Shaping a Minibinder Against Pyrococcus furiosus Cmr5

A surface that mixes oily and polar groups poses a chemical problem: a binder must cover the oily parts without stripping water from charges and hydrogen-bonding groups it cannot satisfy. The site considered here, on the CRISPR type III-B protein Cmr5 from Pyrococcus furiosus, is such a surface, made of helices and adjoining loops.

The target sequence is: MEIDKGLAKFGDSLINFLYSLALTEFLGKPTGDRVPNASLAIALDLTGLSKNLRRVDKHAKGDYAEALIAKAWLMGLISEREAVEIIKKNLTPEVLDFSKKKEAIGRALAPLLVIISERLTSSQV

The starting design, a 73-residue minibinder, is: GEEEEEEEEEIREEVEDFGQVLPWIKKDFAEMLEILEEHGVDELVEELRAMFRRTLALVEFIMRRRLEESAEN

In silico complex, binder last:
């Protein structure tokens, strides 16, 4: 199944924006960072959503997560404020530790993906 | 017309100010805006602009609190 390039590109920009804002609020100072594609794949794995995807396609997992996030926001299923609060509640100082960063960011994003997936599923029926 | 151009110009000025403090936010917003404008979805463009304005207000609040904390010392 092909992923819409525009949707994944929008989702990439969107999640970087949301994560950086959550990090800013968490630290109480302007702080920006990029969300590694690997962190998005980890988040999908933690939610169980990746079971329908081939595991050898790491980049595809990240792109799929980006597309889900973008779709949910564009459909009005989640606001930036709610998304930021969810991410912020799950941040830990490990996101600043180089050796632990990828997994820590993934753990912070997993609850967001769960809520988004549930809302996308509910909007079908 | 003129009201839409004024609003767009005001938003552009806010994005540039934001970019001096938080350049990654300016970059991410500009990329999202470009994609939405390319697809011509006016309602979603308005949603994105509202998100950006709320973000600017929050960052300004955080910056003000940091300056107040510095002034106490």
């Amino acid at each position: 199944m092909e992923i819409d390039k525009g949707l994944a590109k929008f989702g990439d920009s969107l999640i970087n924006f949301l994560y950086s804002l959550a990090l800013t609020e968490f630290l109480g100072k302007p702080t920006g960072d990029r969300v590694p594609n690997a962190s998005l794949a980890i988040a999908l794995d933690l939610t169980g959503l990746s079971k329908n995807l081939r595991r050898v396609d790491k980049h595809a997992k990240g792109d799929y997560a980006e597309a889900l996030i973008a779709k949910a926001w564009l459909m009005g299923l989640i606001s930036e404020r709610e998304a930021v609060e969810i991410i912020k509640k799950n941040l830990t100082p490990e996101v600043l530790d180089f050796s632990k960063k990828k997994e820590a960011i993934g753990r912070a994003l997993a609850p967001l993906l769960v809520i988004i997936s549930e809302r996308l599923t509910s909007s079908q029926v | 017309g003129e009201e839409e151009e004024e609003e767009e110009e005001e938003i552009r000025e806010e994005v540039e100010d934001f970019g001096q403090v938080l350049p990654w936010i300016k970059k991410d917003f500009a990329e999202m805006l470009e994609i939405l404008e390319e697809h011509g979805v006016d309602e979603l463009v308005e949603e994105l602009r509202a998100m950006f304005r709320r973000t600017l207000a929050l960052v300004e609040f955080i910056m003000r609190r940091r300056l107040e904390e510095s002034a106490e010392n």

The binder meets the target mainly through its helices 2 and 3. Residues belong to the binder unless identified as the target's. All structures, and all verdicts on whether an edit strengthens, weakens or maintains binding, come from computation rather than measurement.

1. I35K in helix 2, with L58R and I62W in helix 3, gives a far poorer predicted binder than the starting design. Originally I35 rests against target K9 and F10, while L58 and I62 lie against target E25. The variant cannot be placed reliably, so its contacts are unknown. A charge beside target K9 or a bulky ring at position 62 may fit badly, but the effects cannot be separated.

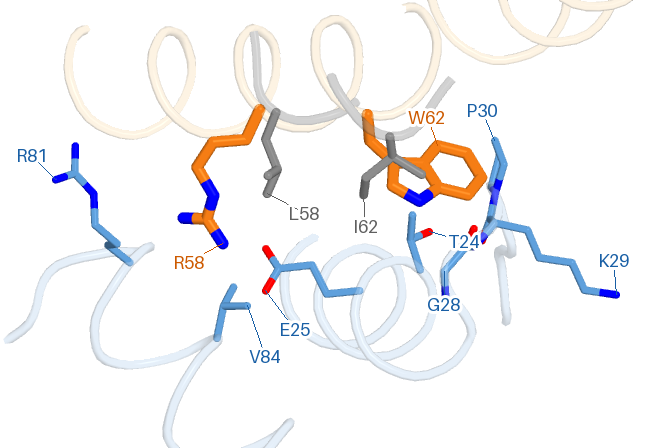
L58R and I62W, overlaid on the earlier pose near target T24, E25 and K29, with old side chains gray, new ones orange and target residues blue. Dashes in these pictures mark polar contacts in a single prediction; the text goes by what most predictions agree on, which may be fewer bonds.

2. With D28F, M32K and M51N, the design ranks far worse than the start. D28 forms a salt bridge with target R34, M32 sits among target F10, S13, L14 and F17, and M51 meets target F17, W73 and E80. No dependable complex emerges for the variant. Plausibly, polar side chains are poor substitutes for methionines on this aromatic patch, and the salt bridge may also be missed.

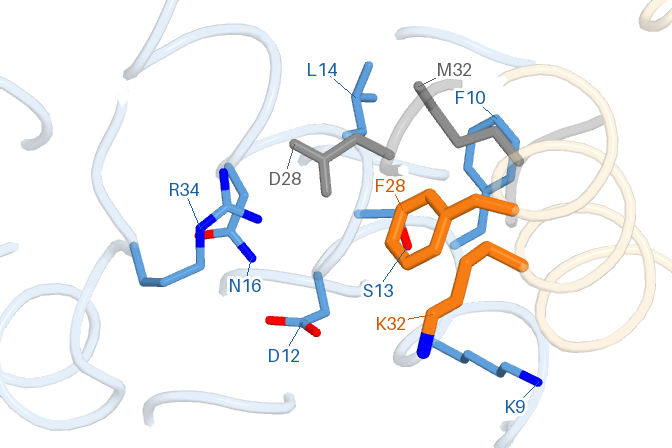
D28F and M32K, overlaid on the earlier pose near target F10, S13, L14 and R34.

3. The combination W24D, M51K and T55I is predicted to bind far more weakly than the start. W24 covers target S20, T31 and G32, T55 touches target F17 and L21, and M51 lies against aromatic rings. The new arrangement is uncertain, but exchanging two large nonpolar side chains for charged ones probably sacrifices packing and makes burial costly.

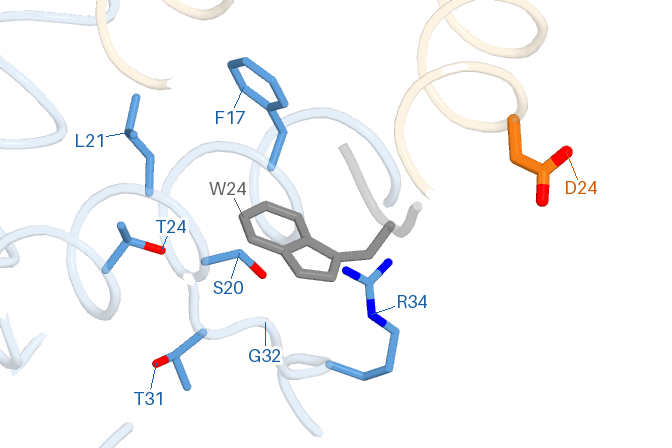
W24D, overlaid on the earlier pose near target S20, T31 and G32.

4. L44Q, E47R and T55G, all in helix 3, yield what is expected to be a far stronger binder. L44 and E47 only graze the target, whereas Q44 hydrogen-bonds to the backbone of target L74, and R47 lies on target W73 and bonds to the backbones of target W73 and I78. Both new side chains can donate hydrogen bonds, which suits exposed carbonyls near a helix end. G55 largely gives up contact with target F17 and L21, perhaps letting the helix settle differently, since V59 now reaches target P30 and I62 reaches target T24. No single edit can be credited, and all three enter the best design so far.

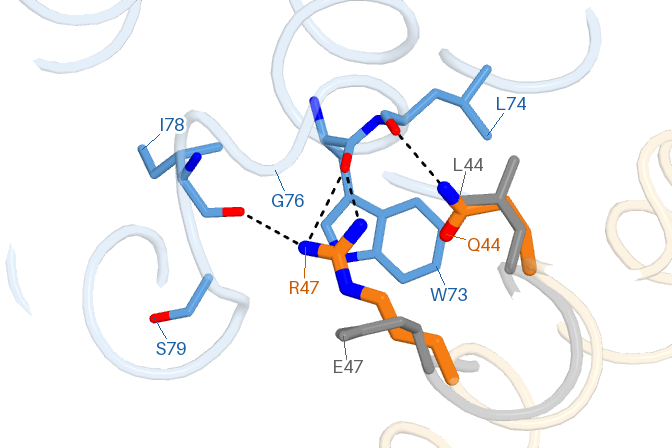
E47R and L44Q beside target W73, L74 and I78.

5. L48Q alone ranks far worse than the best design so far. Both leucine and glutamine lie against target W73, so the nature of the contact probably matters: an amide is costly to remove from water, while leucine readily covers an indole ring. V21 also loses its contacts with target P30 and T31.

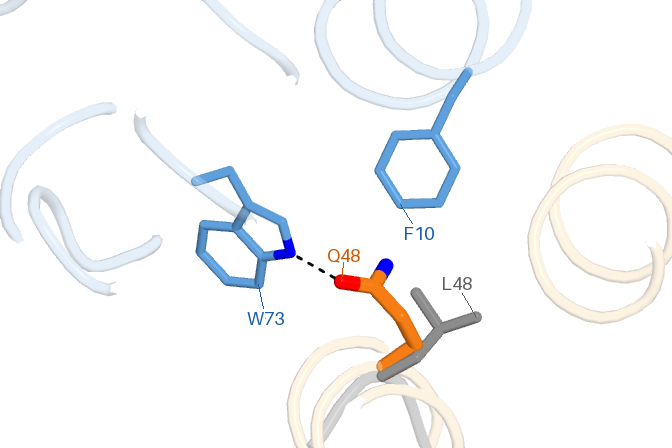
L48Q beside target F10 and W73.

6. D17K leaves predicted binding about the same and is not kept. This loop aspartate only brushes target P30, and the lysine finds no lasting partner. A side chain so little engaged can apparently carry either charge.

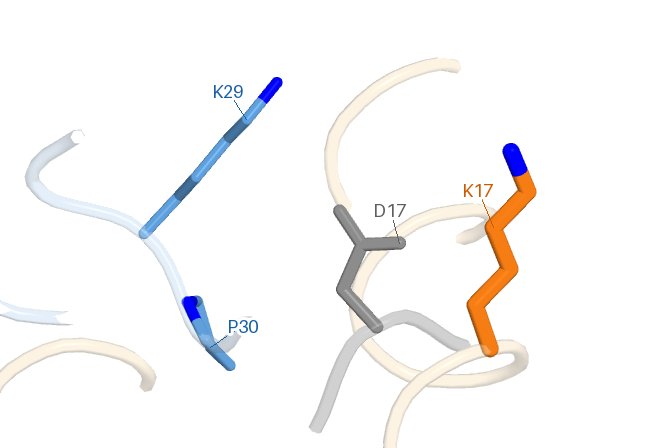
D17K near target K29 and P30.

7. V21K, R47M and L48H together make a much poorer predicted binder. In the best design so far, V21 touches target P30 and T31, and R47 and L48 both meet target W73. The variant has no trustworthy placement. Methionine cannot reproduce arginine's hydrogen bonds, and histidine may repeat the polarity problem of step 5, though the new lysine could also contribute.

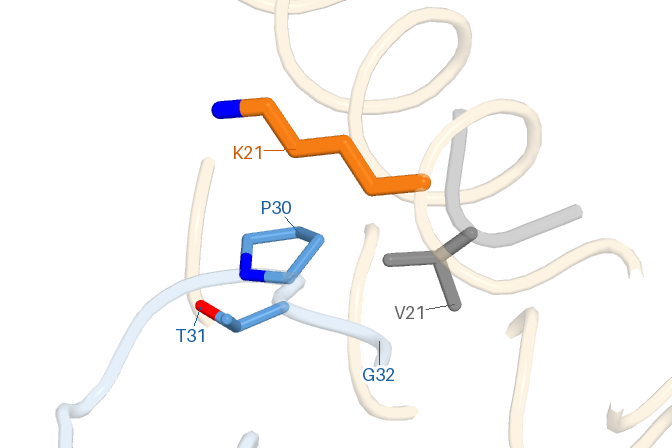
V21K, overlaid on the earlier pose near target P30, T31 and G32.

8. The design with L48I, R54S and I62R is expected to be a far weaker binder. I48 still touches target W73 and adds target F10. However, S54 loses the salt bridge to target E80, and R62 merely skims target E25, where isoleucine nestles among target T24, E25, G28 and K29. Either loss could explain the result, and placing arginine near glutamate evidently does not guarantee a salt bridge.

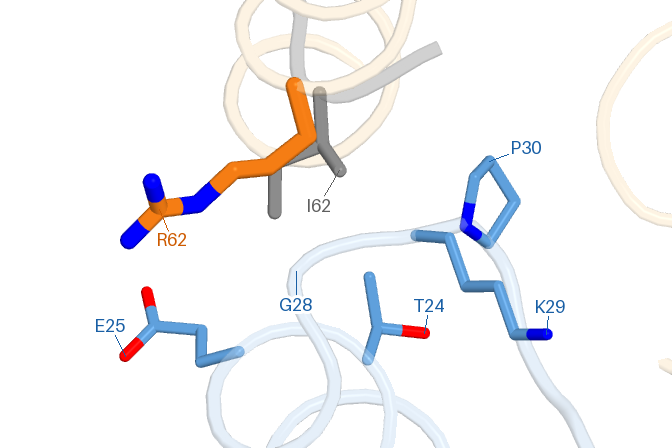
I62R beside target T24, E25, G28 and K29.

9. D28N in helix 2 is predicted to bind more tightly and joins the best design so far. Asparagine gives up the salt bridge with target R34 and the bond to the backbone of target F17, and instead hydrogen-bonds to target N16. Nearby, W24 gains hydrogen bonds to target S20 and the backbone of target D33. A neutral amide, which both donates and accepts hydrogen bonds and is cheaper to bury, seems to suit this spot better than a carboxylate.

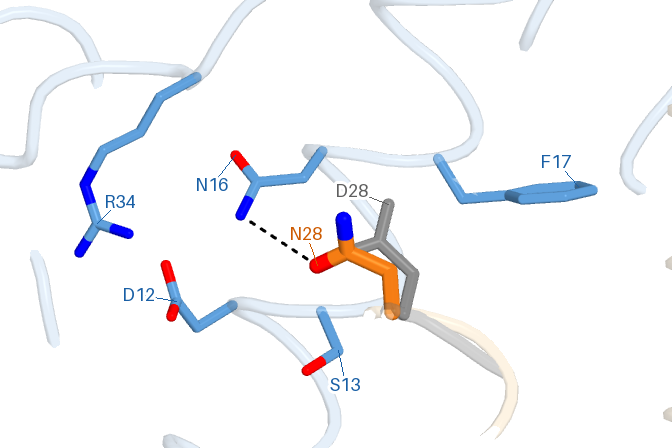
D28N among target S13, N16, F17 and R34.

10. I35L, R54L and I62P together rank far worse. L35 keeps the contacts with target K9 and F10. L54 touches target E80 and R81 without a salt bridge, although R47 now pairs with target E80. P62 retains only target G28, while M63 and R66 lose target P30 and K29, respectively. Proline lacks the backbone hydrogen that a helix needs, so distortion of helix 3 is a likely contributor.

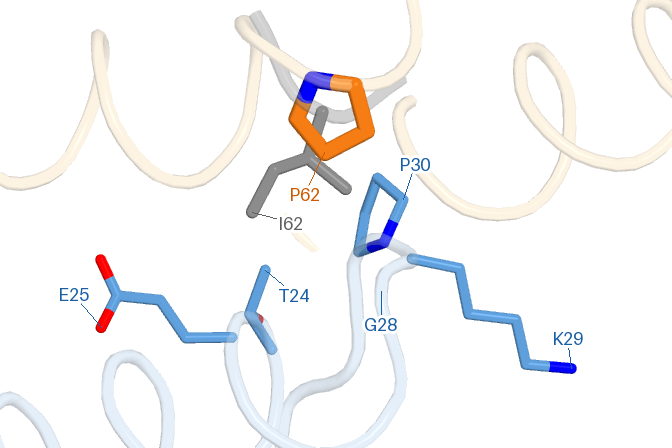
I62P beside target T24, E25, G28 and K29.

11. After F18M, E31R and M63I, predicted binding is essentially unchanged, and the edits are dropped. M18 makes less contact with target P30 than phenylalanine does, R31 loses the hydrogen bond to target S13, and I63 stays on target P30. Neither the ring at position 18 nor that hydrogen bond appears essential.

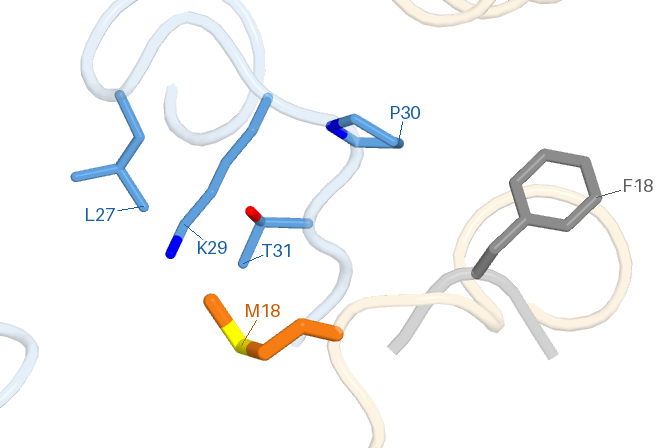
F18M near target K29, P30 and T31, with the old binder overlaid on the new pose.

12. A variant carrying F18W, V21I and L36R is predicted to bind much more weakly. F18 and V21 lie on the target loop around P30, and L36 lies on target F10. Without a reliable model of the new complex, crowding at the loop and a charge against the phenyl ring both remain possible causes.

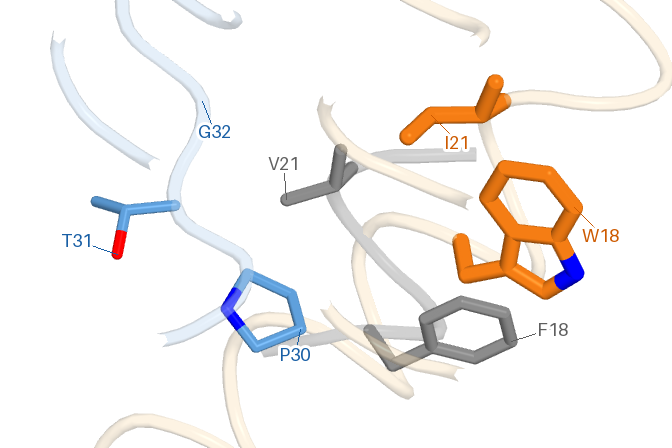
V21I and F18W, overlaid on the earlier pose near target P30, T31 and G32.

13. Q44I gives a poorer predicted binder. Isoleucine touches target W73 but cannot replace glutamine's hydrogen bond to the backbone of target L74. Since the original leucine also engages little here, the position seems to favor a polar side chain over a nonpolar one.

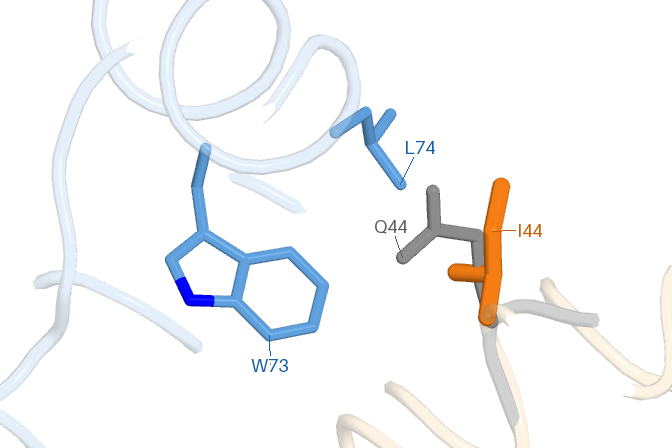
Q44I beside target W73 and L74.

14. With E14N, I25L and I62V, the design ranks better and becomes the best design so far. E14 has no stable partner, but N14 touches target D33, perhaps because charge repulsion is gone. L25 keeps target F17 and extends to target L21. The smaller V62 lets go of target E25 while holding target T24, G28 and K29. Elsewhere, F52 gains target F17 and L58 gains target T24. Each edit's share of the improvement is unknown.

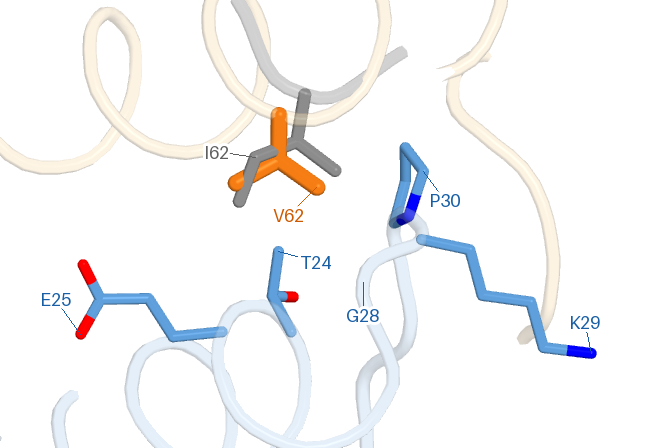
I62V beside target T24, E25, G28 and K29.

15. F18Y ranks about level with the best design so far and is not adopted. Either ring rests on target P30, a common pairing of aromatic and proline rings, and the added hydroxyl finds no target partner.

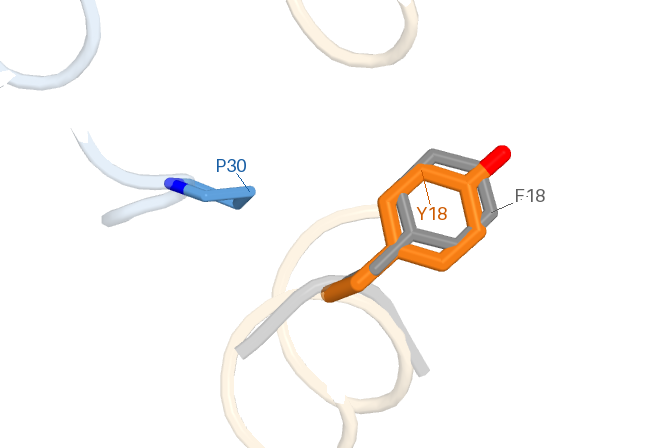
F18Y against target P30.

16. R12K, E31Q and R47P are expected to preserve binding, and they are not carried forward. Position 12, in helix 1, stays off the target, and Q31 keeps the hydrogen bond to target S13. P47 loses arginine's bonds to the backbones of target W73 and I78. The contacts do not explain why this is tolerated, but the result cautions against crediting R47 for step 4.

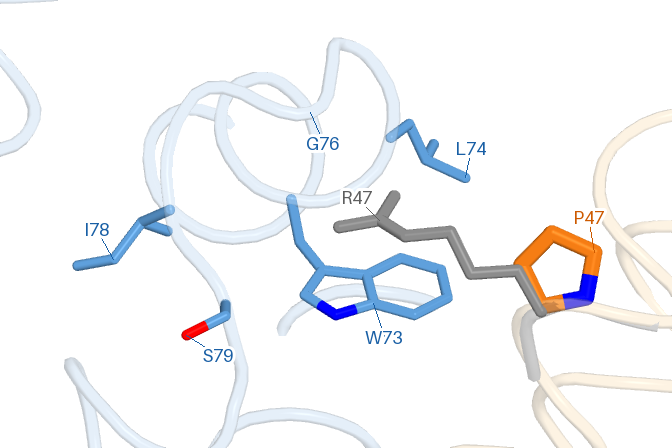
R47P near target W73, L74 and I78.

17. W24F, E31K and F52H produce a comparable predicted binder, so the best design so far stands. F24 still lies against target N16, D33 and R34, without tryptophan's hydrogen bonds. K31 scarcely reaches target S13, and H52 takes over the contact with target F17. Keeping rings at positions 24 and 52 may be enough.

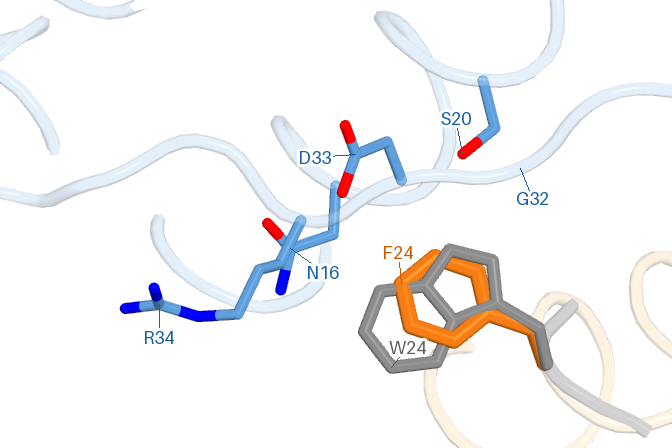
W24F among target N16, S20, D33 and R34.

18. The set I11Y, F18Y and M63L ranks about the same and is left aside. Neither residue at position 11 engages the target, Y18 now only grazes target P30, and L63 covers that proline as methionine does. Together with step 11, this suggests that position 63 accepts several nonpolar shapes.

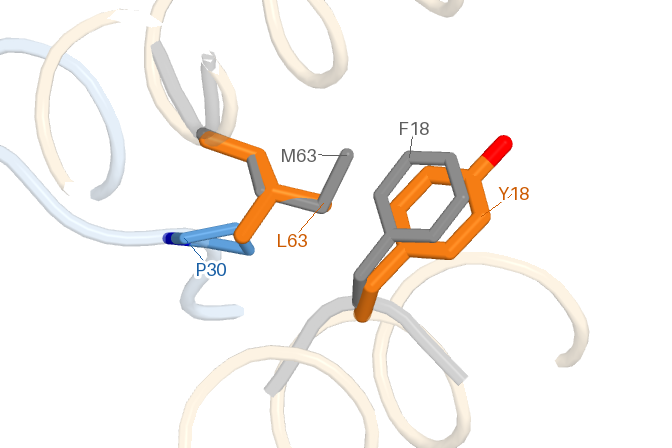
M63L and F18Y around target P30.

19. W24F on its own makes no appreciable difference to predicted binding, and tryptophan stays. Phenylalanine keeps the packing against target N16, G32, D33 and R34 but cannot hydrogen-bond to target S20 or the backbone of target D33. Those bonds therefore seem dispensable and are unlikely to account for step 9 by themselves.

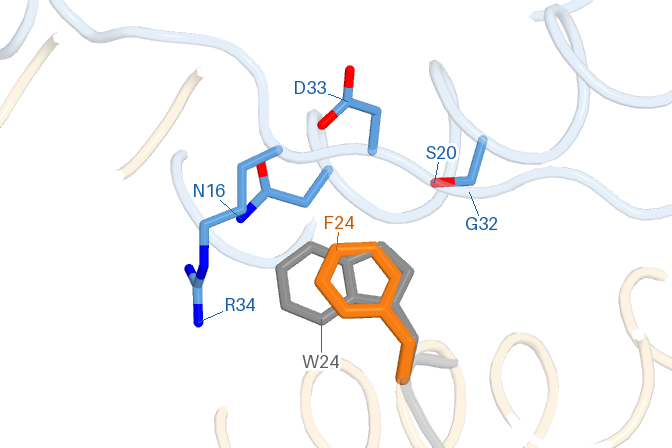
W24F beside target N16, S20, G32, D33 and R34.

The best design overall comes from step 14. It carries E14N, I25L, D28N, L44Q, E47R, T55G and I62V, ranks far better than the start, and has a confidently predicted interface.

Its sequence is: GEEEEEEEEEIRENVEDFGQVLPWLKKNFAEMLEILEEHGVDEQVERLRAMFRRGLALVEFVMRRRLEESAEN

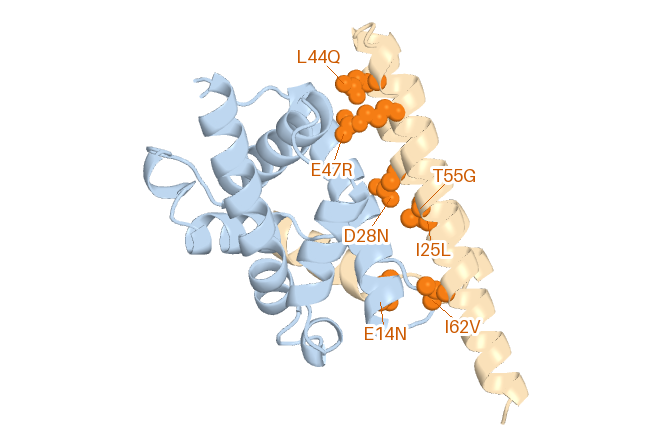
The whole final complex, with the target pale blue, the binder pale orange and side chains that differ from the start as orange spheres.

For this target, the predictions favor a nonpolar center, in which L25, M32, I35, L36, L48 and M51 cover target F10, L14, F17, L21 and W73. The evidence is most direct for L48, since the others change only in groups. Around that center, they favor neutral amides: N28 facing target N16, and Q44 reaching the backbone of target L74. Grouped edits also support R54 opposite target E80 and a compact branched side chain at position 62, and they are compatible with glycine at 55. Either tryptophan or phenylalanine serves at position 24, while positions 17, 31, 47 and 63 allow some variety. The predictions argue against polar or charged side chains at the heart of the nonpolar patch and against isoleucine at 44. Less certainly, they also disfavor bulky, charged or helix-breaking residues at position 62.